Substitutions in a minibinder against copper-exporting P-type ATPase A

The starting design is a 90-residue minibinder that rests its second and third helices against copper-exporting P-type ATPase A from Thermaceae, or possibly a single domain of that protein.

Target sequence: MENTRQYRLKVPGIHCSGCIRTVEAALKRVPGTVRARVDYLRKEATVAGEAPLQAWLDELQAVGYPAQAIPEEAR

Starting design: SLKYAHLSDREAVRALRRKMRLLERALRKRAPEDVIRDRLADVAEIVENHRDAVRRIVERFIRRLRRLKKEMGGDDMVEISIYVLEQALN

Co-folded model of the target and the binder:
């Protein structure tokens, strides 16, 4: 029963349905991910799980969607 | 989330139908992304605040959008609209 952390990521490259699928798939591939969702209206993604933040950022970079964390509560 | 104190479920249904017509019109015209995003944001906000009252209406609209996507040859903004509305119901 480890702490699950949640982050909001700004992902300005989200402009198409293919982008949404690529971003969601990439985030879900990171070991420890419990949930990954794209918020198209805000051009953001929300991730939750027991992975380090940098793992999610690195994976998005690797697939061509560089992202930045938006400050959020850590639990 | 905050409720809209001045909107009943019936008022929300009425507003939702109007906003859905605006969104569909923008999609059919292949309006710029920012116009479609604004229309979609209006619809999503009403749905999120009246989810139970509008669920069937939104599900029917999503089926209508799937037909529209087919008619338009697989339009990307229609697909995004479906994705956003499905999220708003959850």

On binder helix 2, E33 hydrogen-bonds to target Y40 and forms a salt bridge with target K43, while binder R37, L40 and A41 gather around target Y40 and L41. On helix 3, binder D76, E79 and I80 meet the target near C16 and S17. Further along, binder Y83 lies against target I20, E24 and V38, binder V84 touches target Y40 and L41, and binder Q87 reaches the strand carrying target R37 and V38. Both chains have an R37, and substitutions always refer to the binder.

All structures and binding effects here are model predictions, and experiments might show something different.

1. Y83F is predicted to be beneficial. The tyrosine on helix 3 packs against target I20, E24 and V38 and hydrogen-bonds to E24 and the V38 backbone, whereas phenylalanine keeps only the I20 contact. Lost hydrogen bonds do not by themselves explain a gain. Possibly the hydroxyl costs more to pull out of water than those bonds repay, and a plain ring suits the nonpolar I20. This candidate becomes the best design so far.

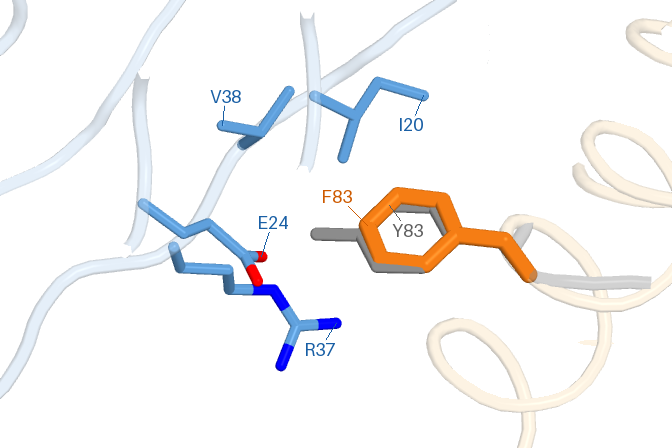
Y83F beside target I20, E24, R37 and V38, with the old side chain gray, the new one orange and target residues blue. Here and below, any dashes link polar atoms that lie close in one sampled model; only those that persist from model to model count as bonds in the text.

2. F83V+Q87H ranks worse than the best design so far. Valine still touches target I20. Histidine keeps the glutamine's contacts with target R37 and V38 and adds a backbone hydrogen bond to that arginine. On helix 2, however, binder E33 loses its salt bridge to target K43, and binder R37 its bond to the target L41 backbone. Valine may fill the space beside I20 less well than a ring, but the two substitutions cannot be judged separately.

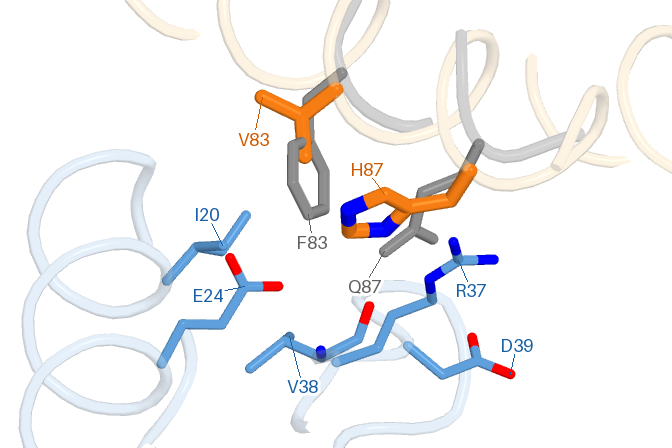
F83V+Q87H with target I20, E24, R37, V38 and D39.

3. With D76V+M77I, predicted affinity decreases sharply. Binder D76 packs against target C16 and hydrogen-bonds to both the side chain and backbone of S17, while binder M77 only grazes target Y40. The model cannot place the new candidate with confidence, so there are no reliable contacts to compare. Valine has no polar group to offer S17, which makes it the likelier cause, although the isoleucine may contribute.

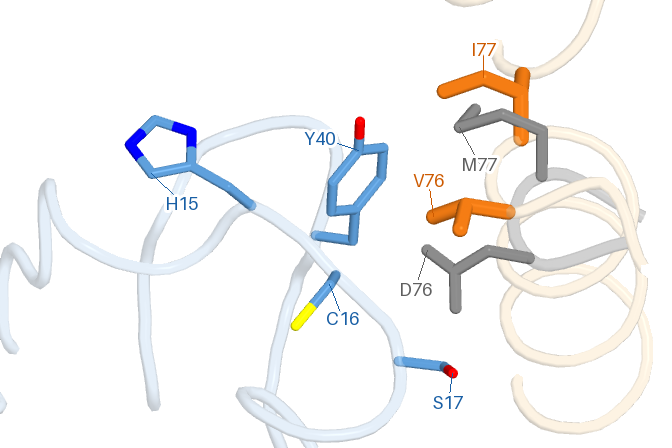
D76V+M77I with target H15, C16, S17 and Y40.

4. A31E+F83Y is inferior by the score. Binder position 31 lies in a loop and makes no lasting target contact as either residue. The restored tyrosine touches target I20 and regains its hydrogen bond to target E24, and binder M77 now packs against target Y40. The result agrees with the first candidate in favoring phenylalanine, though an effect of A31E cannot be excluded.

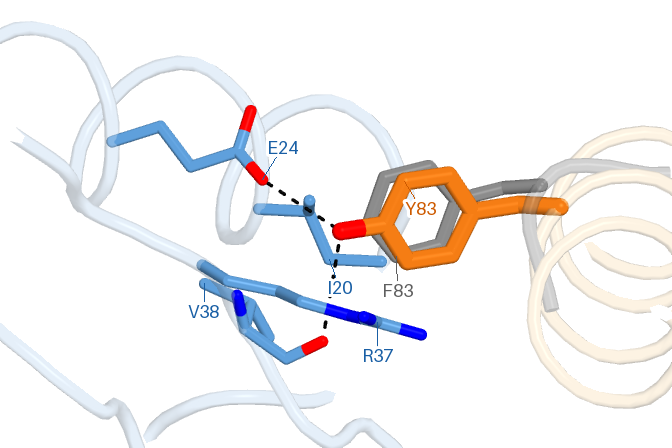
F83Y with target I20, E24, R37 and V38.

5. E33F makes the design much less likely to bind, by the model. The glutamate's hydrogen bond to target Y40 and salt bridge to target K43 give way to a faint contact between the new ring and Y40. Nearby, binder R37 loses its packing on target Y40 and L41 and its bond to the L41 backbone. A carboxylate can serve both a hydroxyl and a lysine, and without it this end of helix 2 appears to loosen.

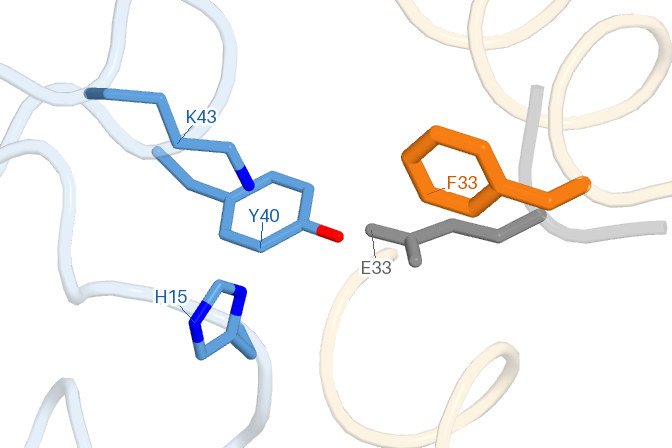
E33F with target H15, Y40 and K43.

6. A88R is predicted to be neutral. The alanine on helix 3 has no consistent partner on the target. Arginine reaches far enough to form a salt bridge with target D39, but also brings its positive charge close to target R37. Attraction and repulsion may roughly cancel, and the substitution is not kept.

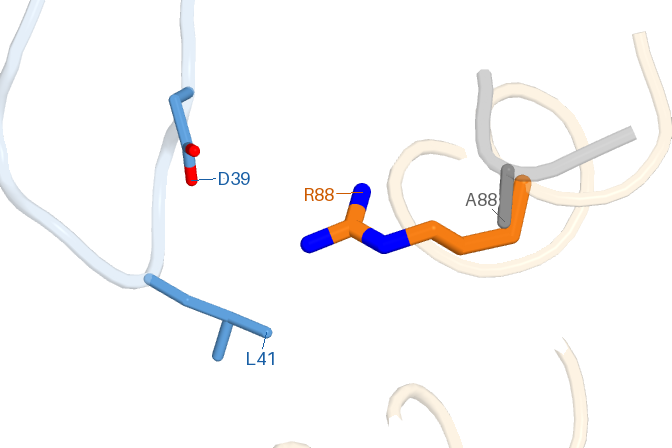
A88R with target D39 and L41.

7. A44L ranks worse. On helix 2, the alanine only brushes target L41, and leucine packs against it properly. In exchange, binder A41 and V84 both lose contact with that same residue. The larger side chain seems to displace existing packing, which suggests there is little spare room here.

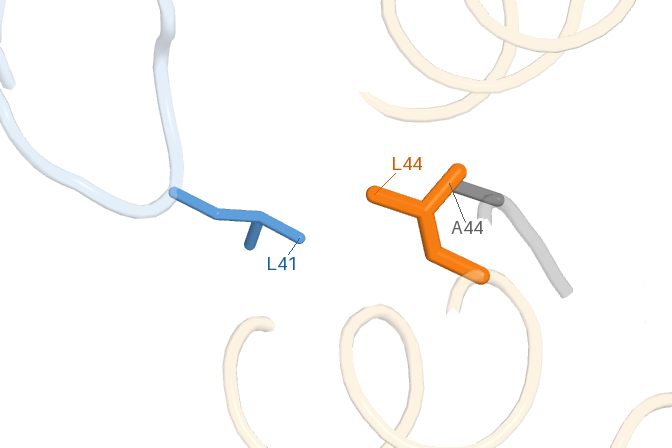
A44L with target L41.

8. E33Y+R37K is predicted to be strongly deleterious. The new tyrosine packs on target Y40 and hydrogen-bonds to Y40 and K43, but it cannot replace the salt bridge. Binder R37 lies across target Y40, L41 and K43 and bonds to the L41 backbone, while lysine keeps just a slight touch on L41. The large drop resembles that of E33F and would fit a need for negative charge at position 33, although the lysine's share is unknown.

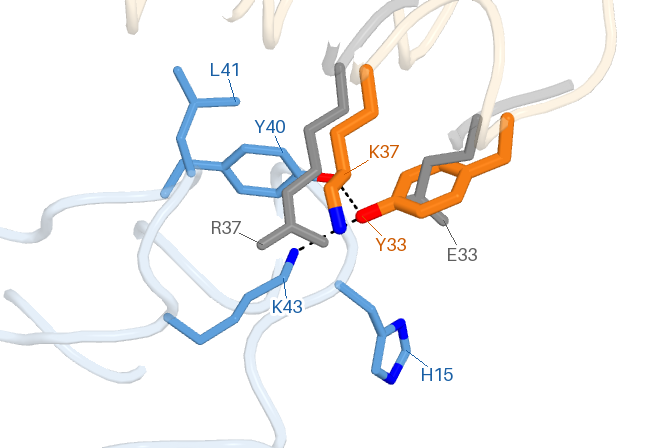
E33Y+R37K with target H15, Y40, L41 and K43.

9. R37A leaves the ranking essentially unchanged. Alanine gives up the arginine's packing and backbone hydrogen bond and scarcely reaches target L41, which binder V84 also stops touching. One possible compensation is that a positive charge no longer sits next to target K43. For all its contacts, binder R37 appears to contribute little overall, which points further toward E33Y as the trouble in the previous candidate. The best design so far keeps the arginine.

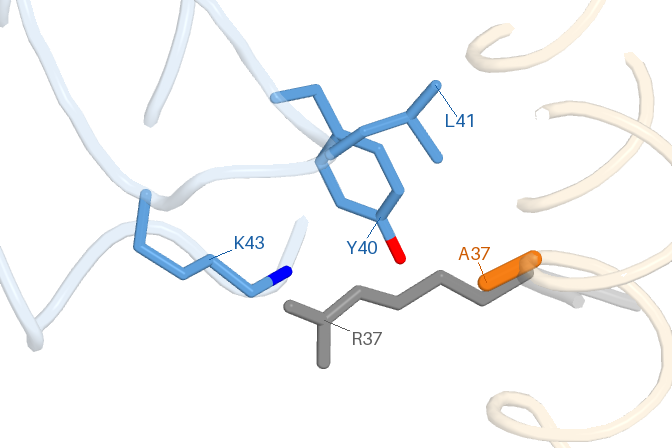
R37A with target Y40, L41 and K43.

10. R37Y+L40I lowers predicted affinity. Tyrosine preserves the packing on target Y40 and L41 and the bond to the L41 backbone, but isoleucine makes much less contact with L41 than leucine does. Binder E33 loses its salt bridge with target K43, while binder E79 gains a hydrogen bond to target S17. The thinner packing or the broken salt bridge could account for the decrease, and neither substitution can be singled out.

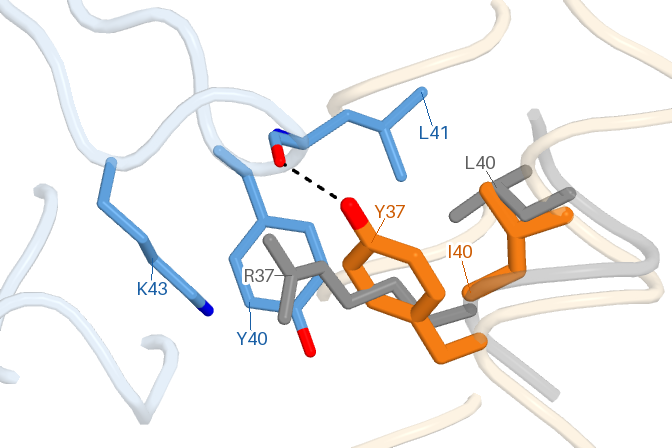
R37Y+L40I with target Y40, L41 and K43.

11. E33M+F83L is inferior to the best design so far by the score. Methionine only skims target Y40 and forms neither of the glutamate's polar interactions, and binder R37 loses its bond to the target L41 backbone. Leucine trades the ring's packing on target I20 for marginal contacts with S17, I20 and R21. Both sites seem to be weakened, so the loss cannot be assigned to one.

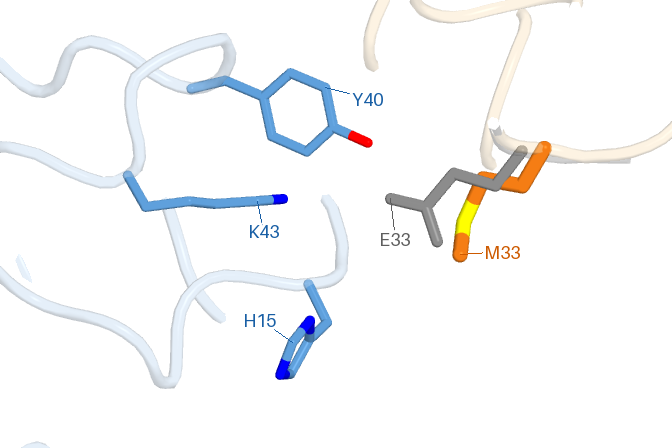
E33M with target H15, Y40 and K43.

12. Q87M is less likely to bind, by the model. Methionine packs against target R37 and V38 but cannot make the glutamine's hydrogen bond to the V38 backbone. Binder R37 also loses its packing and backbone bond with target L41. An exposed strand backbone offers polar groups, and an amide probably suits these better than a nonpolar chain of similar length.

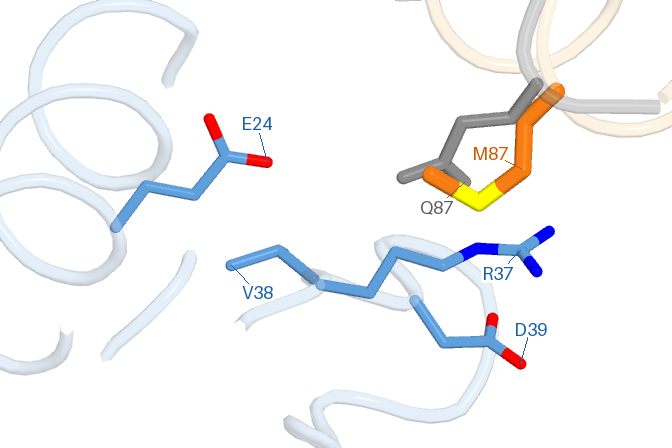
Q87M with target E24, R37, V38 and D39.

13. D76N is predicted to be deleterious. Asparagine keeps the contact with target C16 and both kinds of hydrogen bond to S17, and adds one to the target H15 backbone. Binder E79 also gains a bond to S17, so the contacts alone do not explain the result. The missing charge may matter: target S17 lies at the start of a helix, where free backbone NH groups tend to favor a carboxylate.

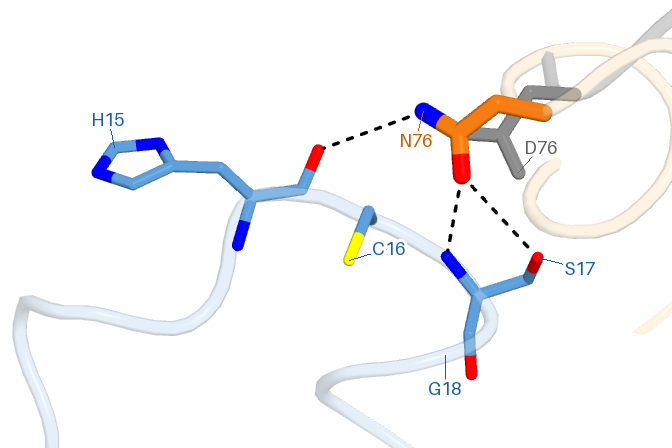
D76N with target H15, C16, S17 and G18.

14. With P32S+E48R, predicted affinity increases. Binder position 32, in the loop just before E33, has no stable target contact as proline or serine. On helix 2, E48 has none either, and the arginine comes only lightly against target L41. So small a contact hardly explains the gain. A more flexible loop or an altered surface charge could be responsible, but the two are not tested apart. Both substitutions join Y83F in the best design so far.

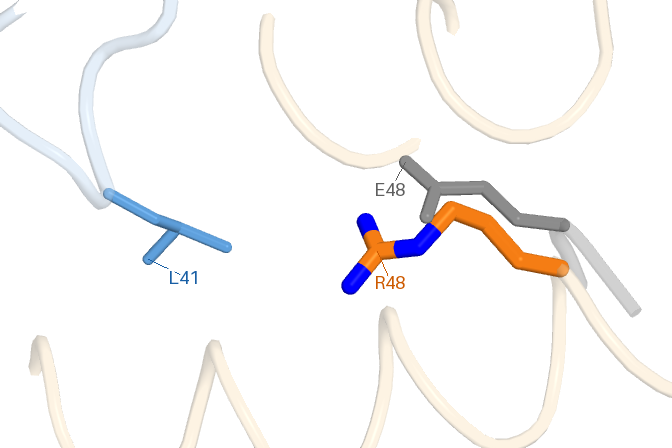
E48R with target L41.

15. R37Q+M77R ranks worse than this updated design. Glutamine packs on target L41 but drops the backbone hydrogen bond and the contacts with target Y40 and K43. Position 77 swaps a glancing contact with target Y40 for one with target H15. Since alanine is tolerated at binder position 37, the new arginine is a reasonable suspect, though glutamine could carry a cost of its own.

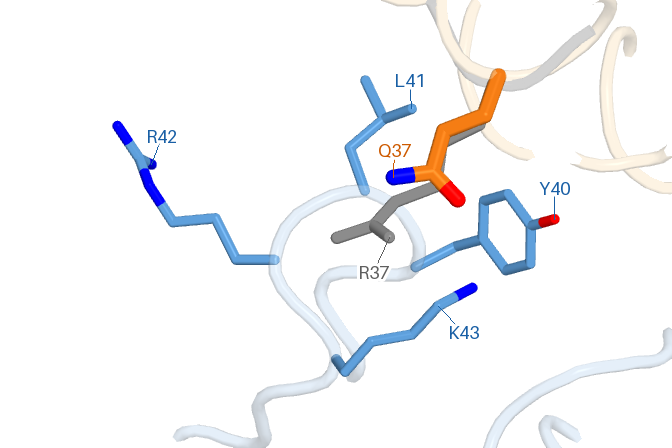
R37Q with target Y40, L41, R42 and K43.

16. Q87E decreases predicted affinity. Glutamate forms a salt bridge with target R37 but loses the packing against it and the hydrogen bond to the target V38 backbone. Unlike glutamine, a carboxylate cannot donate a hydrogen to a backbone carbonyl. As with methionine, the new interaction apparently fails to make up for that bond.

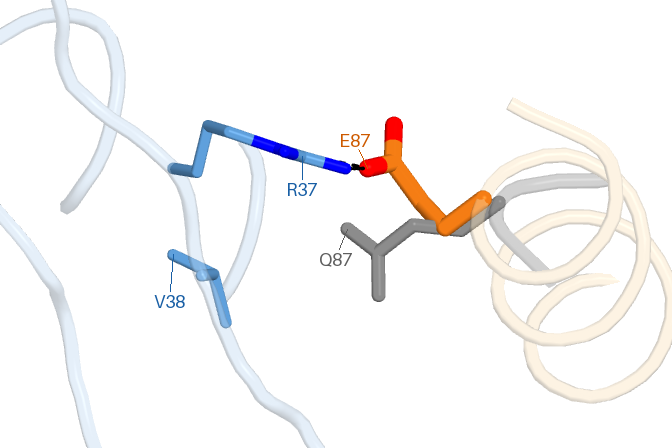
Q87E with target R37 and V38.

The best design overall is candidate 14, which carries P32S+E48R+Y83F. It ranks far better than the starting design, and its interface is predicted with confidence. In this model, binder E33 also packs against and hydrogen-bonds to target H15, and binder E79 hydrogen-bonds to target S17 and forms a salt bridge with target R21.

Final design: SLKYAHLSDREAVRALRRKMRLLERALRKRASEDVIRDRLADVAEIVRNHRDAVRRIVERFIRRLRRLKKEMGGDDMVEISIFVLEQALN

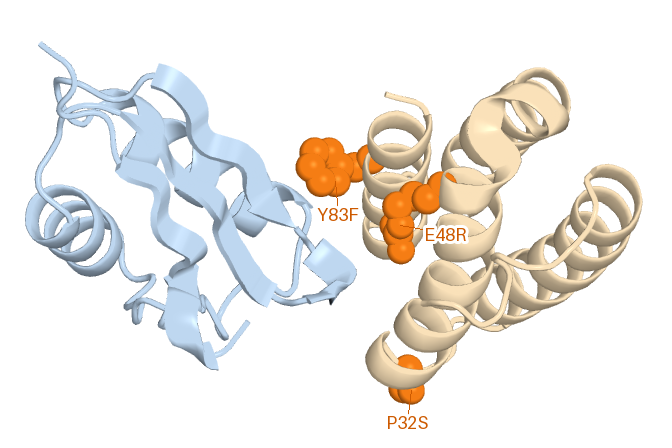
The whole final complex, with the target pale blue, the binder pale orange and the side chains that differ from the start shown as orange spheres.

Against this target, the predictions favor a nonpolar center flanked by specific polar groups. The binder does best with glutamate at 33, facing target Y40 and K43, and aspartate at 76, facing target C16 and S17. Every candidate that removes either charge ranks worse, even when hydrogen bonds remain. Glutamine is preferred at 87 for the target V38 backbone, and phenylalanine at 83 for target I20. Between these sites, binder L40, A41, I80 and V84 supply the packing around target Y40 and L41, though none is tested alone. Binder position 37 tolerates alanine, and S32 and R48 are favored as a pair for reasons that remain unclear.

The predictions argue against aromatic residues at binder position 33, a hydroxyl on the ring at 83, leucine's bulk at 44, and trading the backbone hydrogen bond at 87 for extra packing or a salt bridge.